# Mutating a minibinder against a DUF3617 family protein

Our target is a DUF3617 family protein from Pseudocitrobacter faecalis, possibly a single domain of it.

Here is the target: MKRVKLAAILAFTLAGSHSAMALDIQPGEWVTDHNGKTKVTCYDAAAIKHLKEMKKGKKIKAGKCVTDIKDNSSTHQNTETYCKTPDKEFLIAMDMTKTSETEVKIKVKMDITLDGKTSSAEEEMVQKFVSAQCTAPSKSTAK

And here is our starting design, a helical minibinder of 64 residues: MDELEKLVDKLKDEIGSDDEDGRVMYKMLRQMVDFYRQGKLDPEELEEMLIVLYAAYNQIFSSR

Predicted complex (target, then binder):
């Protein structure tokens, strides 16, 4: 009877675990349309790796600020970053929703609370996939 | 103090108002600076808020 093989079989079953759900952005060149202007964004391998590391429920601390990963599934990512002192608060919430294999909607909301009063701003943008290879678009005149 | 002004200038250049990308983020940057000039934020608070704003900008536009 080989108990070591049973332990190896159990370890093998763990290899099929893909429970680390993350926003599934196709690597490559994307463009963001904002007020009739476009900006090129490259989702490279490092950016994709970063998205996969943002597990739901994780809190990432940086100084007095904390980033809370509220959701990260194949079609949706929601994060909140907050910086708090005894009398002041800054919040930025970012929501990324994959509306198709080639389109991501991004919502950004920012709140600053001072003297018990909150000032807010928000923006919505759409990113669209262009190609699997990022070109080096530095200036629009080079087209 | 000088380092904080360098950070503000860097972010104004990076986020930019004239290309209209990240335009709401540029308005938020100006509001933070205005609060600082009004004495409603100290230098450390402004710097922390600017770092967070810049990280959000970079996530959207993949700037490194």
């Amino acid at each position: 009877m080989k108990r070591v093989k049973l332990a190896a079989i159990l370890a093998f079953t763990l290899a099929g675990s893909h429970s680390a759900m993350a926003l599934d952005i196709q690597p490559g060149e994307w463009v963001t349309d904002h007020n009739g202007k476009t900006k090129v964004t490259c989702y490279d391998a490092a950016a994709i790796k970063h998205l996969k590391e943002m597990k739901k429920g994780k809190k990432i601390k940086a100084g007095k600020c904390v980033t809370d990963i509220k959701d990260n599934s194949s079609t949706h990512q929601n994060t909140e970053t907050y910086c708090k002192t005894p009398d002041k608060e800054f919040l930025i919430a970012m929501d990324m929703t994959k509306t198709s294999e080639t389109e991501v909607k991004i919502k950004v909301k920012m709140d600053i609370t001072l003297d018990g009063k909150t000032s807010s701003a928000e923006e919505e943008m759409v990113q669209k996939f262009v190609s699997a290879q990022c070109t080096a678009p530095s200036k629009s005149t080079a087209k | 103090m000088d380092e904080l002004e360098k950070l503000v200038d860097k972010l104004k250049d990076e986020i930019g108002s004239d290309d209209e990308d990240g335009r709401v983020m540029y308005k938020m940057l100006r509001q933070m600076v205005d609060f600082y000039r009004q004495g409603k934020l100290d230098p450390e608070e402004l710097e922390e808020m600017l770092i967070v704003l810049y990280a959000a900008y970079n996530q959207i536009f993949s700037s490194r």

The site is largely a face of strands, where the target's F90, I92, V108, M110, I112 and M125 offer hydrophobic side chains, bordered by polar ones such as H34, K39, K88 and E123. Every structure and binding effect you will meet is computed, and none is measured. Mutations are always in the binder, and each mutant is made from, and compared with, the best design so far: the incumbent.

## F35W and I60Q

By the model's reckoning, this mutant binds more weakly than our starting design. The binder's F35 rests on target I112 and L114, and its I60 on target M94, I106 and M125. Tryptophan may crowd the first patch, and glutamine may be too polar for the second, but we get no reliable pose to check.

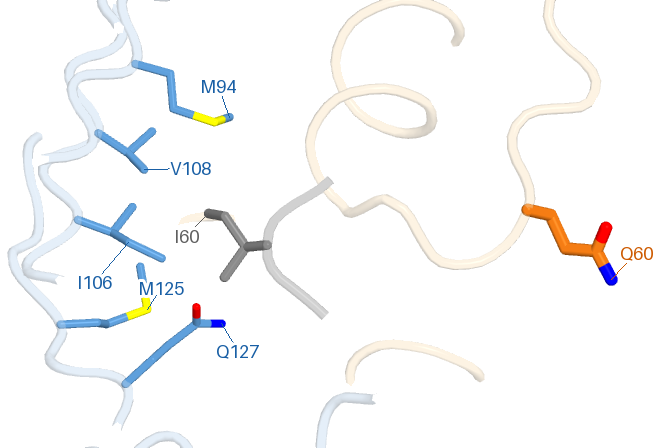
I60Q on the earlier pose near target M94, I106 and M125, with the old side chain gray, the new one orange and target residues blue. Dashes in these pictures mark polar contacts in a single prediction; the text follows the consensus of the predictions, so the two can differ.

## A56G and F61V

Here predicted affinity is far lower. Binder A56 touches target I92, while binder F61 lies against target T32, K39 and M125. Both mutations remove packing surface, and glycine can loosen a helix. These are inferences, since the mutant cannot be placed with confidence.

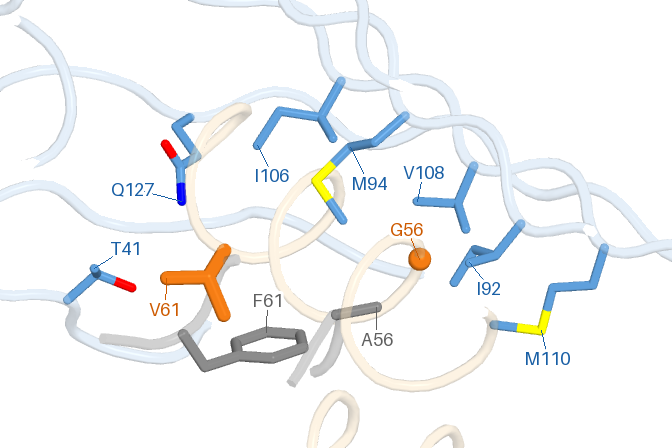
F61V and A56G on the earlier pose, with target T41, I92 and M94.

## D21M

The modelled interface is likely worse than the incumbent's. Binder D21, in helix 2, has no steady partner, and the methionine mutant has no dependable pose, so contacts offer no explanation.

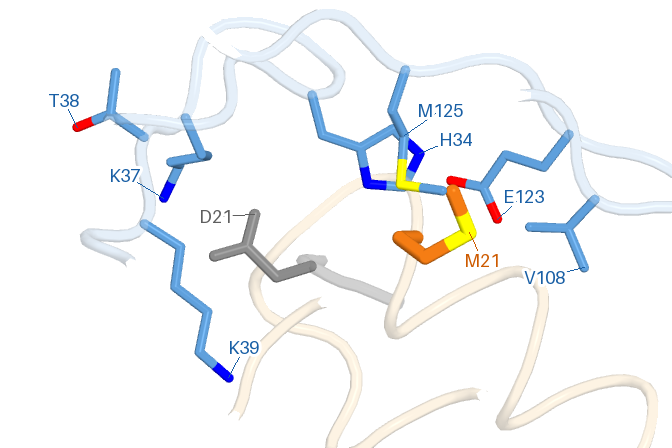
D21M on the earlier pose, with target V108, E123 and M125.

## Q31Y, E45K, E48S and M49W

Together, these produce a predicted loss in binding, with no trustworthy pose. Binder E45 forms a salt bridge with target K88, which a lysine could repel. Binder M49 and E48 also touch target F90 and K64 respectively, while binder Q31 has no steady partner, so we cannot single out a cause.

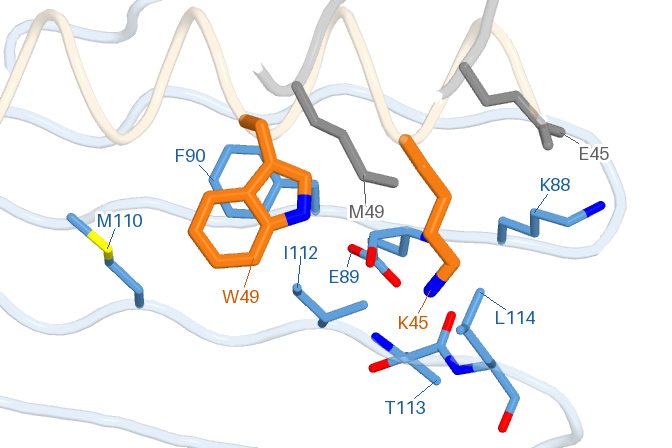
M49W and E45K on the earlier pose, with target K88 and F90.

## D21M and V24A

The model reckons this pair a stronger binder, and it becomes the incumbent. Binder M21 now nestles against target V108, E123, E124 and M125. Binder V24 lay along target A121 to E123, with a backbone hydrogen bond to E123; alanine only grazes that area. Nearby, binder E20 gains a hydrogen bond to target H34.

Remember that D21M alone was predicted to hurt. Alanine makes the difference here, perhaps by letting the helix settle so that methionine can reach in, though we have not seen V24A alone.

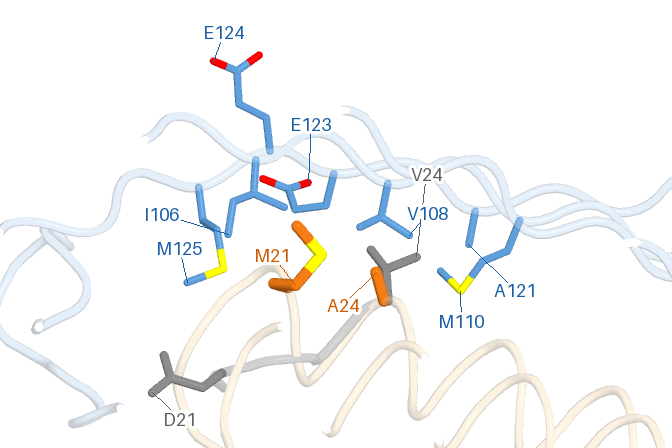
D21M and V24A, with the old binder laid onto the new pose, near target V108, A121, E123 and M125.

## D18N, M32I, Q59H and F61Y

Computed affinity falls far below the incumbent's, and no firm pose emerges. Neutralizing binder D18 forfeits a salt bridge to target K37. The other mutations alter residues that meet target F90 (binder M32), Q77 and M94 (binder Q59), and K39 and M125 (binder F61). Any could contribute.

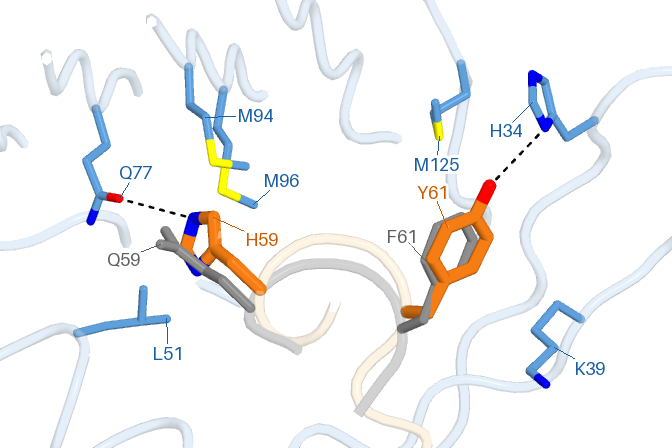
Q59H and F61Y, with target K39, Q77, M94 and M125.

## D18N, E20Y, K40S and E48R

We expect a far worse interface from this mutant, whose placement is uncertain. The salt bridge to target K37 is again given up, and a bulky ring replaces binder E20 beside target H34. Binder K40 and E48 only brush the target, but all four mutations change charge, which may matter too.

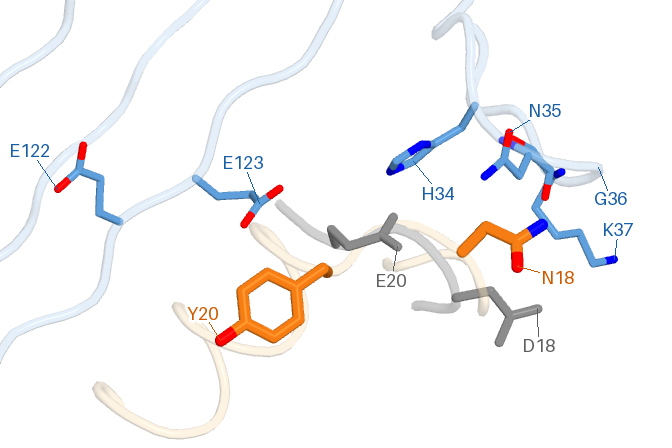
E20Y and D18N on the earlier pose, with target H34, K37 and E123.

## E20W and K40E

These bring a large predicted loss in binding. Tryptophan may not fit between target H34 and E123, and binder position 40 turns negative near target D115. Without a credible pose, both remain guesses.

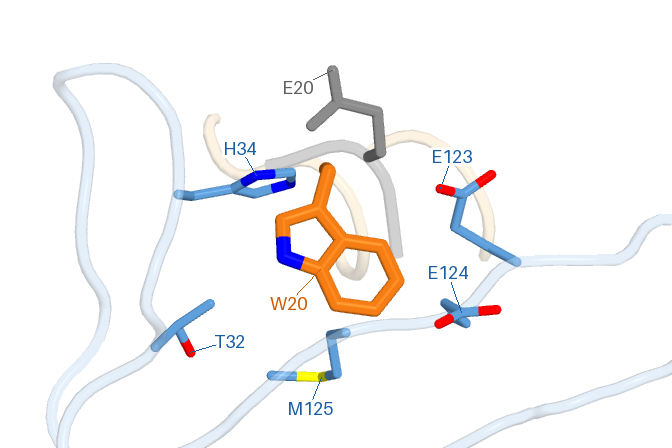
E20W on the earlier pose, with target H34 and E123.

## E48Y and F61M

By the model's account, this is a far weaker binder, with no settled pose. Binder E48 only skims target G63 to C65, where tyrosine adds bulk. Methionine removes the ring that binder F61 lays on target K39 and M125. Every replacement of F61 so far accompanies a large predicted loss, though never on its own.

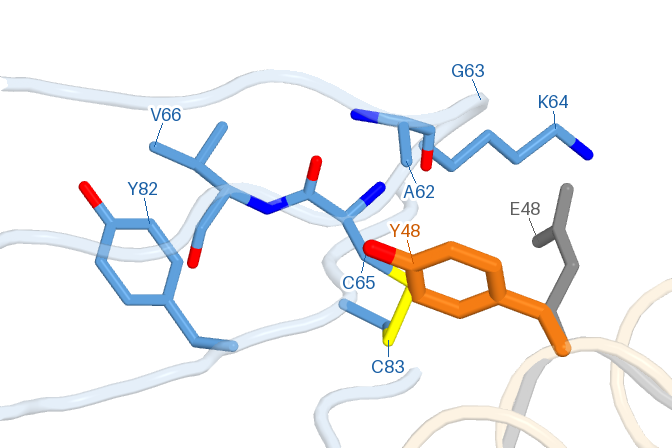
E48Y on the earlier pose, with target G63, K64 and C65.

## K40E and L41I

Predicted affinity is much lower, and the pose is unresolved. Binder L41 leans on target K88, and isoleucine branches closer to the backbone, which could disturb that fit. K40E also recurs, so repulsion from target D115 is again plausible.

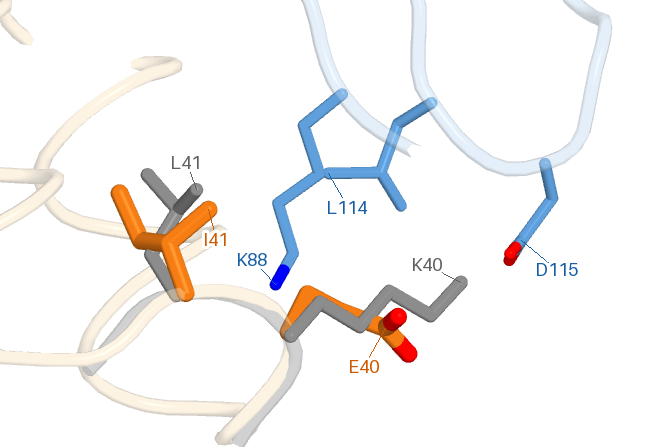
K40E and L41I on the earlier pose, with target K88, L114 and D115.

## M25F and S63M

The modelled interface is likely better, and we keep both mutations. Binder F25 meets the same target residues as methionine did, V108 and M110, perhaps covering them more fully. In the tail, binder S63 hardly reached target C42, whereas M63 packs against target V40, and binder S62 gains a backbone hydrogen bond with target C42. Binder contacts with target K37 and I92 slip away, and we cannot divide the credit for the net gain.

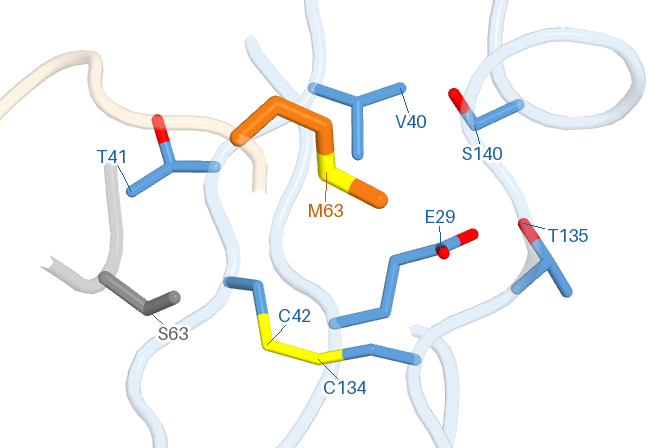
S63M, with the old binder laid onto the new pose, near target V40, T41 and C42.

## S62P

Introduced alone, this produces a predicted gain in binding and joins the incumbent. Where binder S62 offered a backbone hydrogen bond to target C42, proline packs against target T41, Y43 and A47. Its ring probably both adds nonpolar surface and stiffens the tail. Meanwhile, binder Q59 shifts from target M94 toward H50, L51 and M54.

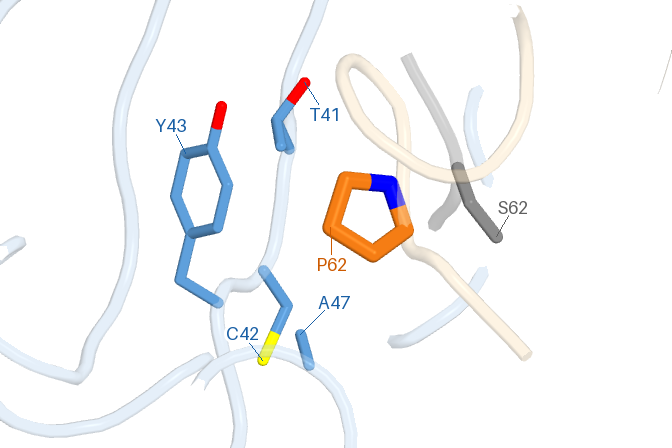
S62P, with target T41, C42, Y43 and A47.

## R64S

The model rates this mutant about as good a binder as the incumbent, which stays. Neither side chain holds a steady contact from the binder's last position, consistent with it mattering little.

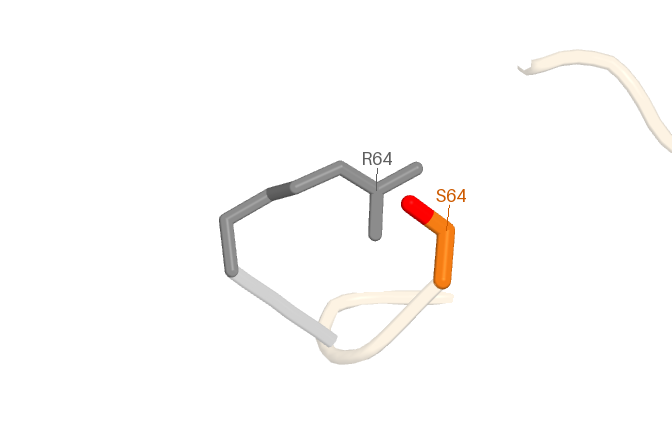
R64S, with the old binder laid onto the new pose and no target residue near enough to draw.

## K40Y and E45R

Computed affinity is far lower, with no convincing pose. Arginine replaces the binder's salt-bridging E45 with a positive charge beside target K88, echoing E45K. But binder K40 also loses its charge near target D115, so the blame may be shared.

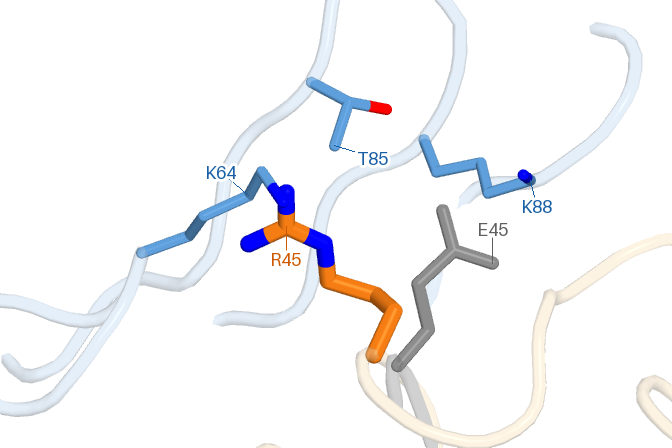
E45R on the earlier pose, with target K64, T85 and K88.

## E20N, L41Y, E48I and I60H

The interface is predicted to be far worse, although much of it persists. Binder N20 keeps the hydrogen bond to target H34, Y41 adds contact with target I112, and I48 remains peripheral. Binder H60 meets the same target residues as isoleucine, including M94, M96, I106 and M125, but a polar ring among them may be costly. Binder E45 also stops packing against target K88. Touching the same residues, then, need not mean suiting them.

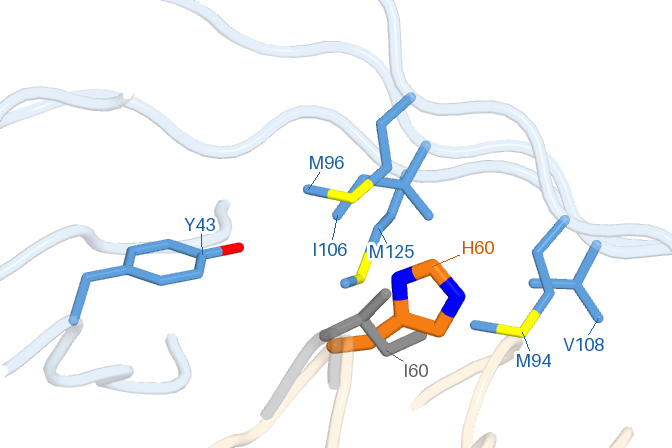
I60H, with target M94, M96, I106 and M125.

## E20P, E48D, Q59H and M63N

This set yields a predicted gain in binding, and all four carry forward. Binder P20 gives up the hydrogen bond to target H34 but still packs there, and removes a negative charge beside target E123. Proline also suits the start of a helix. Binder D48 hydrogen-bonds to the backbone of target K64, which glutamate only skimmed.

Binder H59 keeps the hydrogen bond to target Q77 and now packs on M54 and M94, leaving H50, L51 and M96. Binder N63 swaps methionine's contact with target T41 for hydrogen bonds to target D44 and the C42 backbone. None is isolated, and Q59H also appeared in a mutant predicted to be far weaker.

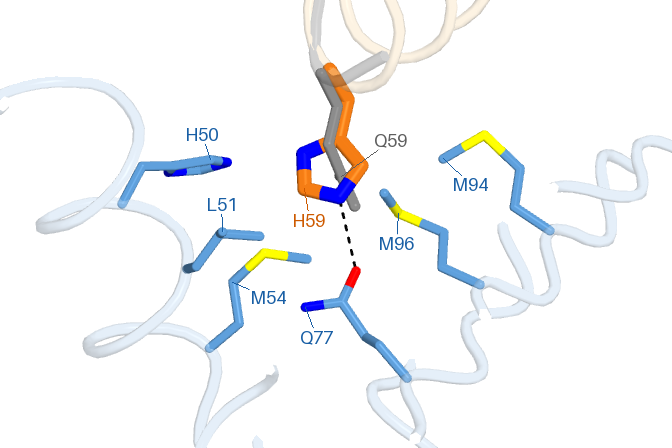
Q59H, with target M54, Q77 and M94.

## I60V

By the model's estimate, binding is about the same, so the incumbent stands. Binder V60 preserves the packing on target I106 and M125 and the backbone hydrogen bond to target Q127. A slightly smaller hydrophobic side chain seems sufficient.

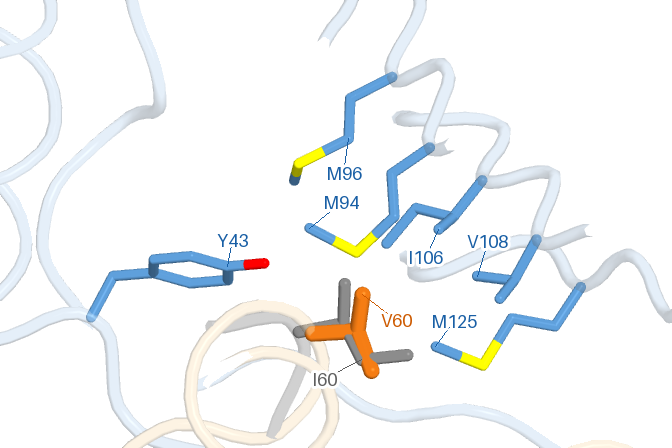
I60V, with target I106, V108 and M125.

## M28Y and F35Y

Predicted affinity is lower. Binder M28 spreads across target F90, M110, I112, S120 and A121. Tyrosine keeps M110 and I112 and hydrogen-bonds to the backbone of target L91 and D111, but leaves the rest, while binder K27 and Q31 lose hydrogen bonds to target S120 and S119. Binder Y35 keeps its partners, target I112 and L114. The rigid ring at 28 may displace the helix, though the new hydroxyl at 35 could also cost something.

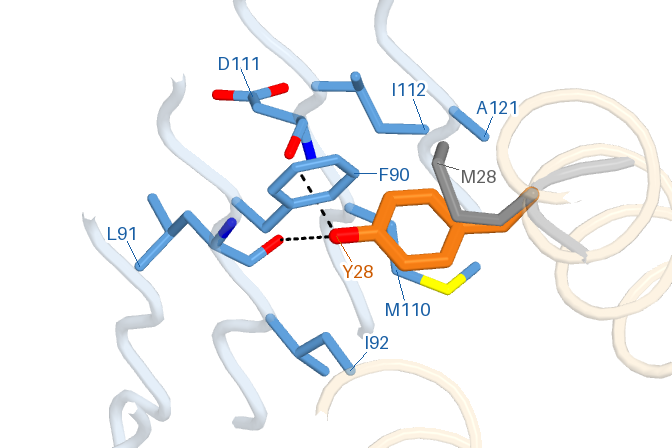
M28Y, with target F90, L91, M110, D111 and I112.

## The overall best design

Our final incumbent carries E20P, D21M, V24A, M25F, E48D, Q59H, S62P and S63N relative to the start. It is predicted to bind far better than the start, with a confidently modelled interface.

Here is its sequence: MDELEKLVDKLKDEIGSDDPMGRAFYKMLRQMVDFYRQGKLDPEELEDMLIVLYAAYNHIFPNR

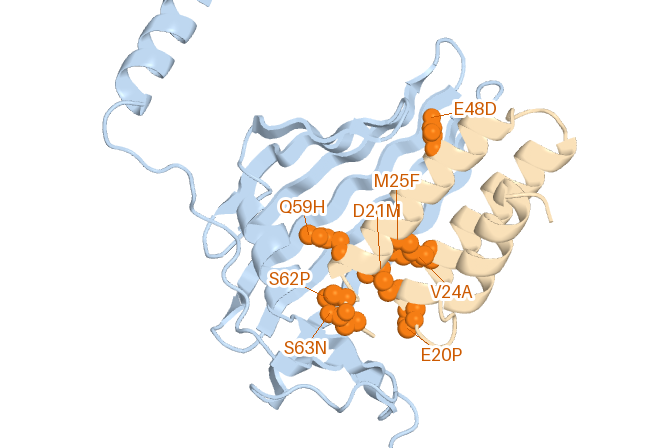
The whole final complex, with the target pale blue, the binder pale orange and side chains that differ from the start as orange spheres.

## What this target wants

The predictions favor hydrophobic side chains across the target's strands. From helix 2, binder M21, paired with a small A24, and F25 cover target V108, M110 and M125, while M28, M32 and F35 cover target F90, I112 and L114. Further along, binder M49, V52 and A56 meet target F90 and I92. Binder position 60 takes isoleucine or valine, and F61 is best left alone.

Around the rim, they favor matched polar partners: binder E45 with target K88, binder K40 with target D115, binder D48 with the target's K64 backbone, and binder H59 with target Q77. In the tail, binder P62 has a predicted benefit of its own, N63 supplies hydrogen bonds, and position 64 appears to matter little.

They disfavor a positive charge at binder position 45, a negative one at 40, polar residues at 60, and large rings at 20 or 28. Those warnings come from combined mutations, so treat them as leads to test one at a time.